Binder design against a carrier domain of linear gramicidin synthase

The target is a carrier domain of linear gramicidin synthase subunit C from Brevibacillus parabrevis.

Target sequence: APRTPTEEMVANIWAQLLSVEKIGVHDDFFERGGHSLLATQAISRLRQAFGVELPLRMLFDHPTTAAISTQIASLL

Starting nanobody, numbered sequentially along the chain: ELQLVESGGGLVQAGGSLTVSCAASGDISDILFLGWSRQAPGKERELVAEINLYGIANYADTVKGRFTISRDNAKNTLYLQMNSLKPEDTAMYYCAALEEVGLGESIHWGQGTQVTVSG

A model of the two together, with the target as the first chain:
């Protein structure tokens, strides 16, 4: 389960994009069906939601909600 | 700057197999997504298969179980193995690469190779 407001927001974005009801904080975006269109949409939504400049490669380096949330927090 | 050249298309009988290849002019090992799309006459281009940096593949429902995408980073080549071909698979097949450019993304397309399935 999400442990922070950042993780909760990211998990909600993942769940919407992947068309599932909930996402665990260690679920890998790409293993759960995140293809190229969804990946670009995910990064765009994260950029807008948090006001941060995230490159698409960041999602590959940190593909879980927990991992990318840590990166987002460091940019706030 | 990245150039993609498809090859291996041709005429094949229904039920047959064909492999199309995509040769890249540069290193593909860091390309985030590589893929194949196809366009039949009078139809929109549709994604057929893609493979990401980890080697995880995704397929259109219409080709699942029949087509296999693979990437050979050492040879800078992307492949699409097509089995159990049907007349509705007839199309121009295009290779594509999605690269990062700064904080943005750019798609590089090849010129296509024709696959025609008769019978």
């Amino acid at each position: 389960a999400p442990r922070t407001p950042t993780e909760e927001m990211v998990a909600n974005i993942w769940a919407q994009l992947l068309s599932v009801e909930k996402i665990g904080v260690h679920d890998d975006f790409f293993e759960r069906g995140g293809h190229s269109l969804l990946a670009t949409q995910a990064i765009s939504r994260l950029r807008q939601a948090f006001g941060v400049e995230l490159p698409l490669r960041m999602l590959f380096d940190h593909p879980t909600t927990a991992a990318i949330s840590t990166q987002i927090a460091s940019l706030l | 700057e990245l150039q993609l050249v498809e090859s291996g298309g041709g005429l094949v009988q229904a039920g047959g197999s064909l492999t199309v290849s995509c040769a890249a002019s540069g290193d593909i090992s860091d390309i985030l997504f590589l893929g194949w799309s196809r366009q039949a006459p009078g139809k929109e281009r549709e994604l057929v298969a893609e493979i990401n940096l980890y080697g995880i593949a995704n397929y259109a429902d219409t080709v699942k179980g029949r087509f296999t995408i693979s990437r050979d980073n050492a040879k800078n080549t992307l492949y699409l193995q097509m089995n159990s071909l049907k007349p509705e698979d007839t199309a121009m097949y295009y290779c594509a690469a999605l690269e990062e450019v700064g904080l943005g993304e750019s798609i590089h397309w090849g010129q296509g190779t024709q696959v025609t399935v008769s019978g």

All structures and binding outcomes described here are computed rather than measured.

The first variant, Ile56Val/Leu103Glu, is a predicted loss. In the starting nanobody, Ile56 rests against the target's Phe30 and Glu31, while Leu103 lies against the target's Glu53 and Pro55. The variant cannot be placed reliably on the target. A glutamate near Glu53 may be repelled, but either swap could be responsible.

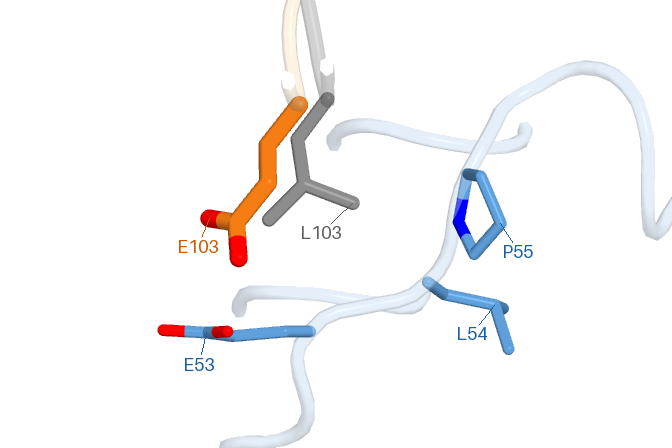
Leu103Glu with target Glu53, Leu54 and Pro55, the old side chain in gray, the new in orange and the target residues in blue. Dashes in these pictures mark polar contacts in a single prediction; the text goes by what most predictions agree on, which may be fewer bonds.

Glu50Arg/Asn58Phe, in CDR2, is expected to hurt badly and yields no dependable complex. The binder's Glu50 hydrogen-bonds to both the backbone and side chain of target Ser36, and its Asn58 touches target His35. Arginine is long and donates hydrogen bonds, so it probably cannot replace a carboxylate that accepts them.

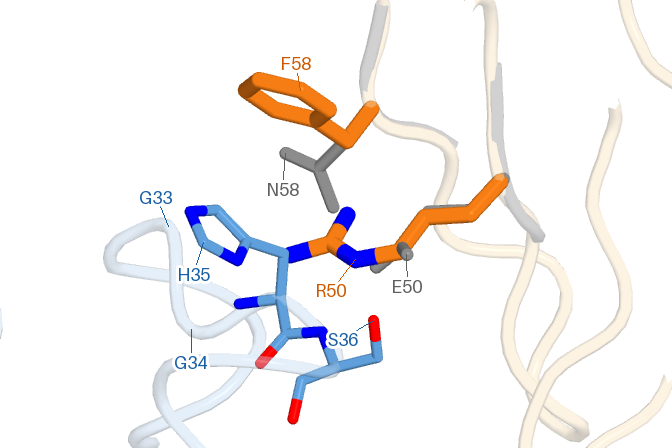
Glu50Arg/Asn58Phe overlaid on the earlier design's pose, with target Gly33, Gly34, His35 and Ser36.

Phe33Gln/Tyr54Ile gives a large predicted loss, with no trustworthy binding position. Phe33 in CDR1 nestles among the target's Phe30, His35, Ser36, Ala39 and Phe60, and Tyr54 in CDR2 meets both of those phenylalanines. Removing two rings plausibly leaves this largely nonpolar patch poorly covered.

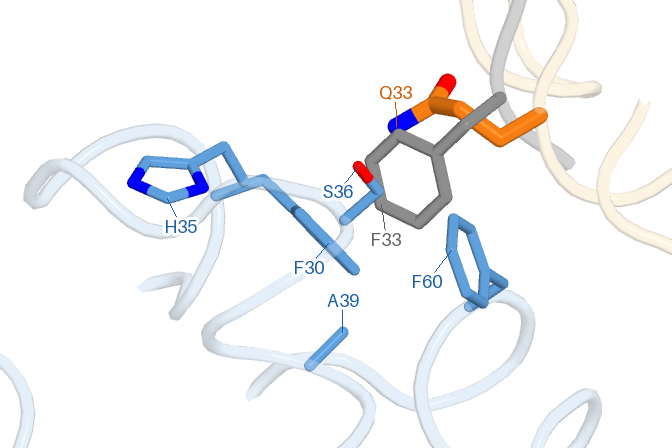
Phe33Gln with target Phe30, His35, Ser36, Ala39 and Phe60.

Ile107Arg, in CDR3, is expected to make little difference. The isoleucine has no lasting contact with the target, whereas arginine hydrogen-bonds to target Ser36. Some packing by the binder's Leu32, Glu50 and Glu100 disappears, perhaps offsetting the new bond. The starting sequence remains the working design.

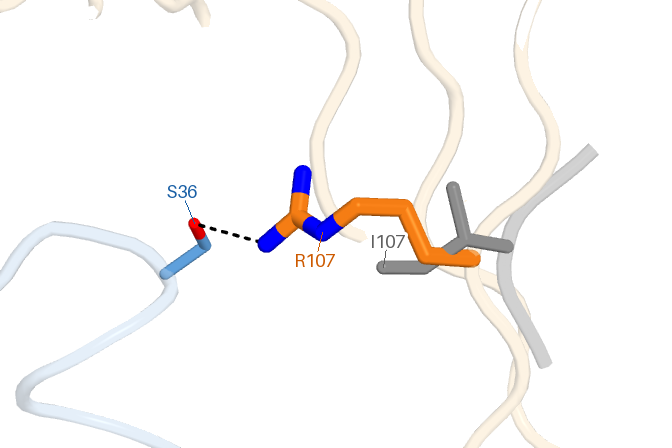
Ile107Arg with target Ser36.

The Glu50His/Glu100Val variant is expected to be a much weaker binder. Glu100 in CDR3 forms a salt bridge with target Arg57 and hydrogen-bonds to the backbone of target Leu56 and Arg57. A valine side chain can do neither, and the swap at binder position 50 puts the bonds to target Ser36 at risk too. No reliable complex emerges to show what survives.

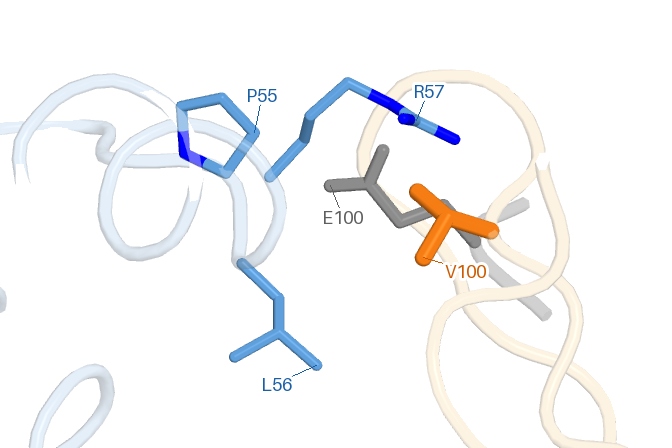
Glu100Val overlaid on the earlier design's pose, with target Pro55, Leu56 and Arg57.

Ile56Leu leaves predicted binding about level and is not adopted. Leucine keeps the contact with target Phe30 but gives up the one with target Glu31, which suggests that the latter contributes little.

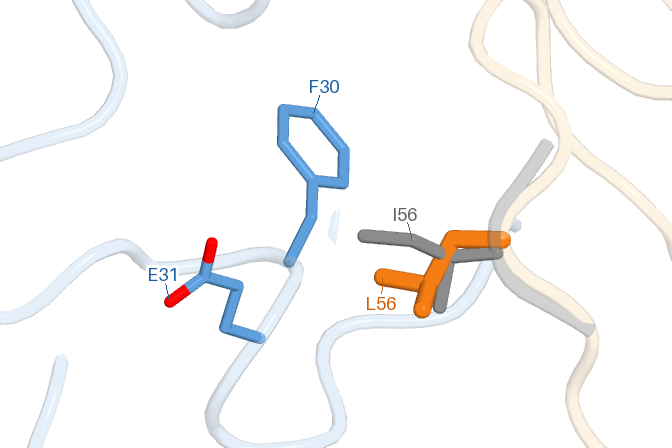
Ile56Leu with target Phe30 and Glu31.

Asn58Tyr/Glu105Thr is a predicted gain and becomes the working design. Tyrosine meets target His35, as asparagine does, and the binder's framework Leu47 now touches that histidine while its Glu50 ceases to. In CDR3, threonine gives up the salt bridge to target Arg47 and only grazes target Thr40 and Leu56. A broad ring against histidine may account for the gain, though neither swap is tested alone.

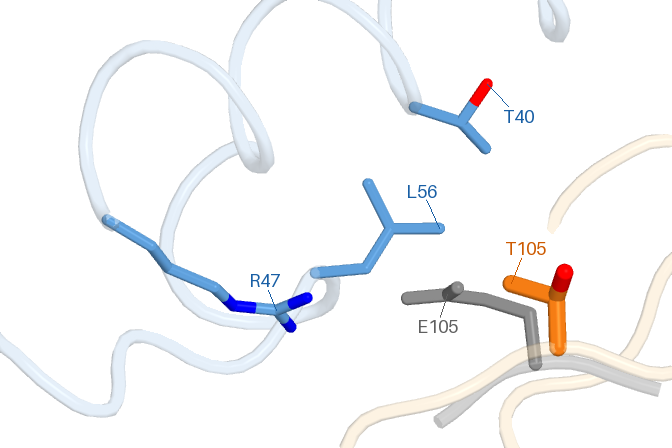
Glu105Thr with target Thr40, Arg47 and Leu56.

In CDR1, Asp30Ser/Leu32Ile is expected to hurt. Isoleucine touches target Leu56 and Phe60 just as leucine does, and serine makes a backbone hydrogen bond to target Arg57, which the aspartate only brushes. Target Arg47 gains a salt bridge with binder Glu100 but loses its hydrogen bond to the backbone of binder Leu103. These trades do not clearly explain the result.

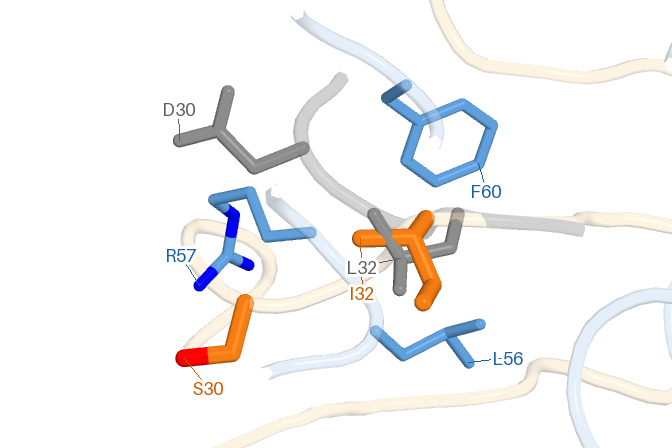
Asp30Ser/Leu32Ile with target Leu56, Arg57 and Phe60.

Phe33Tyr brings a predicted loss. The ring keeps all its neighbors and adds a hydrogen bond to the backbone of target Gly34. Burying a hydroxyl means stripping away its water and finding room for it, which here may cost more than the new bond returns.

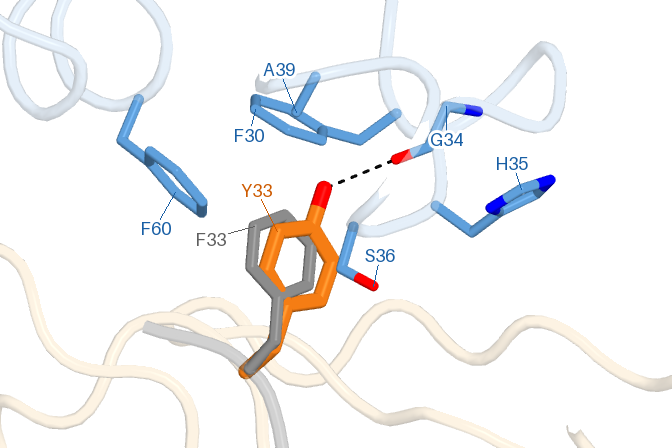
Phe33Tyr with target Phe30, Gly34, His35, Ser36, Ala39 and Phe60.

With Tyr54Ser/Ile107Arg, the nanobody is expected to be a stronger binder, and both swaps are kept. Tyrosine lies against target Phe60 and hydrogen-bonds to its backbone, whereas serine scarcely reaches it. Arginine again bonds to target Ser36. Because Ile107Arg alone is neutral in the starting sequence, the gain may come from the serine, from the pairing, or from arginine behaving differently beside the swaps already adopted.

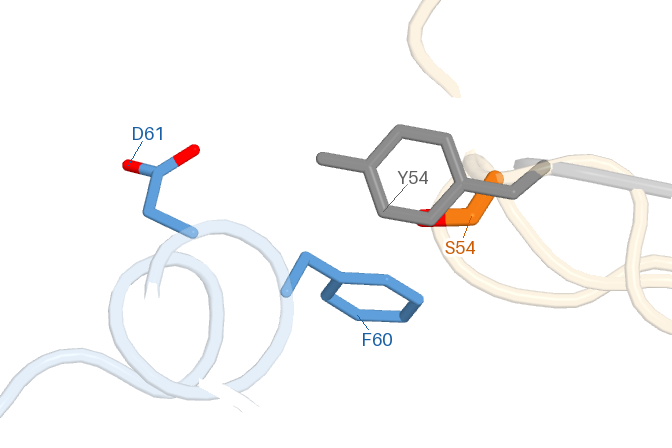
Tyr54Ser with target Phe60 and Asp61.

Ile56Arg/Arg107Ile is a predicted loss against the new working design. Arginine at binder position 56 touches target Phe30 and Glu31, as isoleucine does, without forming a salt bridge. The reversal at position 107 removes a hydrogen bond to target Ser36, and binder Glu100 gains some packing but loses its salt bridge to target Arg57. Either missing polar link could matter.

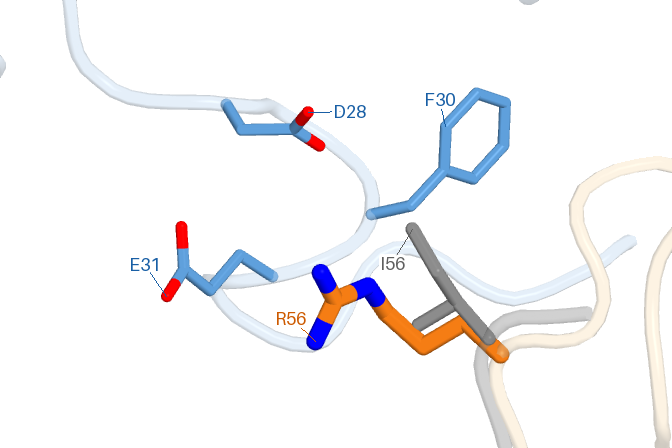
Ile56Arg with target Asp28, Phe30 and Glu31.

Leu53Ile, in CDR2, is predicted to be neutral, so leucine stays. Both isomers lean on target Phe60, which apparently accepts either branching pattern at this spot.

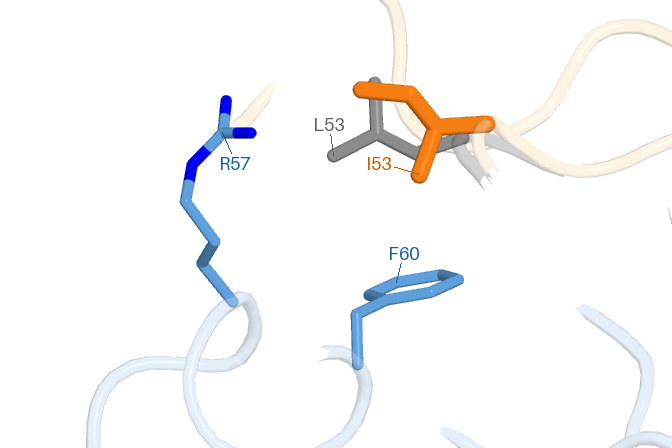
Leu53Ile with target Arg57 and Phe60.

A large predicted loss follows from Asn52Asp/Tyr58Phe. Binder residue 52 still touches target Phe60 and binder residue 58 still touches target His35, so the contacts offer no explanation. A negative charge pressed against a nonpolar ring may be costly, although the missing tyrosine hydroxyl could also contribute.

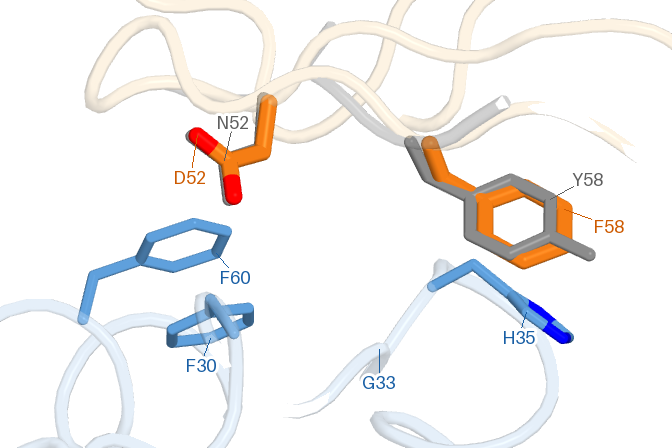
Asn52Asp/Tyr58Phe with target Phe30, Gly33, His35 and Phe60.

Leu32Tyr/Ile56Leu is expected to hurt greatly. Tyrosine retains the contacts with target Leu56 and Phe60 and extends to target Arg57, while binder Glu100 shifts its packing from that arginine to target Pro55 and Leu56. The binder's new Leu56 keeps the same partners as isoleucine. Since that swap is neutral in the starting sequence, crowding by the tyrosine is the likelier cause.

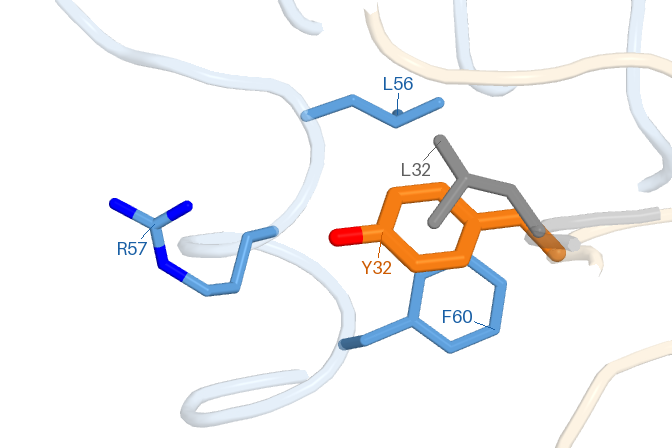
Leu32Tyr with target Leu56, Arg57 and Phe60.

Ser106Tyr is expected to help and joins the working design. Neither side chain makes a persistent contact with the target, but Glu100, in the same binder loop, gains packing against target Pro55 and Leu56. The effect may therefore be indirect, with tyrosine favoring a CDR3 shape that fits the target more closely.

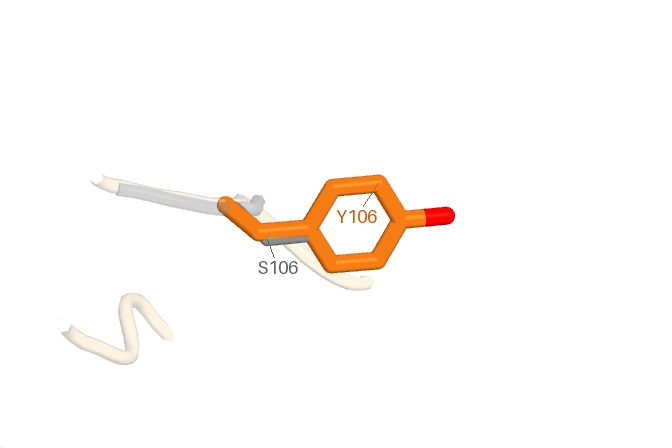
Ser106Tyr, with no target residue near enough to be drawn.

Glu50Met/Ile56Phe is expected to make a far weaker binder, and its placement on the target is uncertain. Methionine cannot reproduce the glutamate's hydrogen bonds to target Ser36, and phenylalanine may be too bulky beside target Phe30 and Glu31.

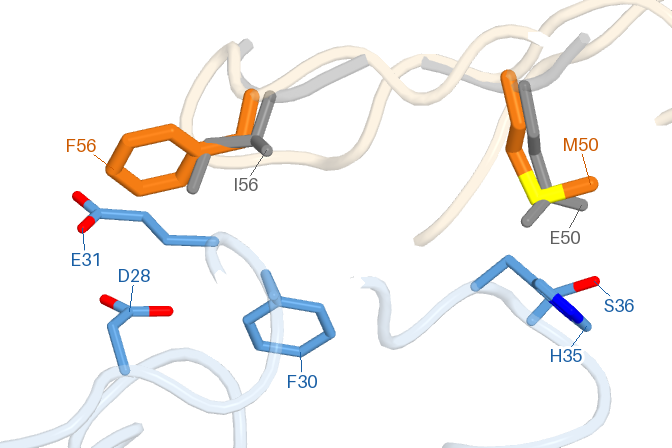
Glu50Met/Ile56Phe with target Asp28, Phe30, Glu31, His35 and Ser36.

For Glu50Gln/Ile56Val, the result is a predicted loss. Glutamine preserves the hydrogen bonds to target Ser36 and valine still meets target Phe30 and Glu31, but binder Glu100 loses its salt bridge to target Arg57. The preserved bonds may explain why this variant suffers less than the others that replace the binder's Glu50. The remaining deficit could reflect the missing charge or the smaller valine.

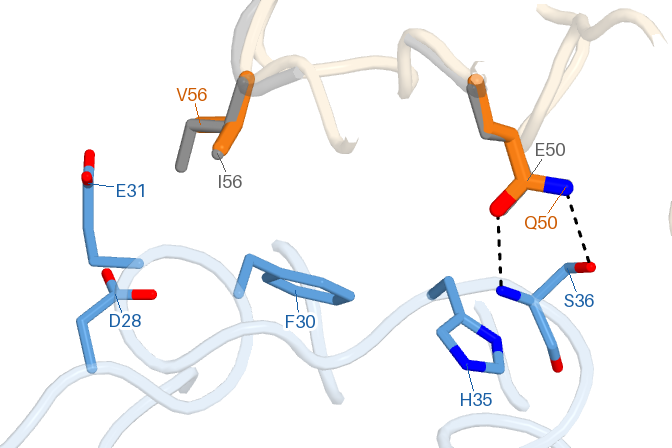
Glu50Gln/Ile56Val with target Asp28, Phe30, Glu31, His35 and Ser36.

The best design overall carries Tyr54Ser/Asn58Tyr/Glu105Thr/Ser106Tyr/Ile107Arg. It is expected to be a much stronger binder than the starting nanobody, and its interface is modelled with confidence.

Final sequence: ELQLVESGGGLVQAGGSLTVSCAASGDISDILFLGWSRQAPGKERELVAEINLSGIAYYADTVKGRFTISRDNAKNTLYLQMNSLKPEDTAMYYCAALEEVGLGTYRHWGQGTQVTVSG

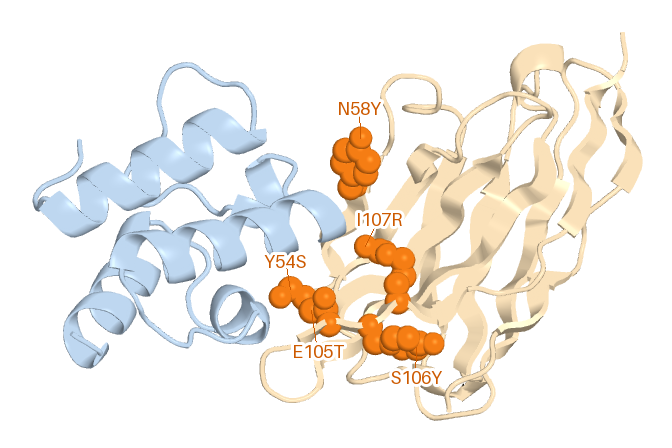
The whole final complex, with the target in pale blue, the binder in pale orange and the side chains that differ from the start as orange spheres.

Against this target, the predictions favor a close-fitting, uncharged surface over its Phe30 and Phe60. The binder's Phe33 forms the center, with medium-sized aliphatic side chains at positions 32, 53 and 56 and a neutral asparagine at 52. Exchanging leucine and isoleucine appears harmless at 53 and 56, while leucine remains the favored choice at 32.

Around this center, the predictions favor two binder glutamates, Glu50 for target Ser36 and Glu100 for target Arg57 and the adjacent backbone, although both are replaced only in paired swaps. The best design also sets its Tyr58 and Leu47 against target His35, its Leu103 against target Glu53 and Pro55, and its Arg107 beside target Ser36. Small polar residues fit at binder positions 54 and 105, and tyrosine is favored at 106 even without a steady contact.

The predictions argue against a hydroxyl on the binder's ring at 33 and, less directly, against a large ring at 32, a negative charge at 52 or 103, and the removal of either anchoring glutamate. An extra hydrogen bond is not by itself a reason to expect tighter binding.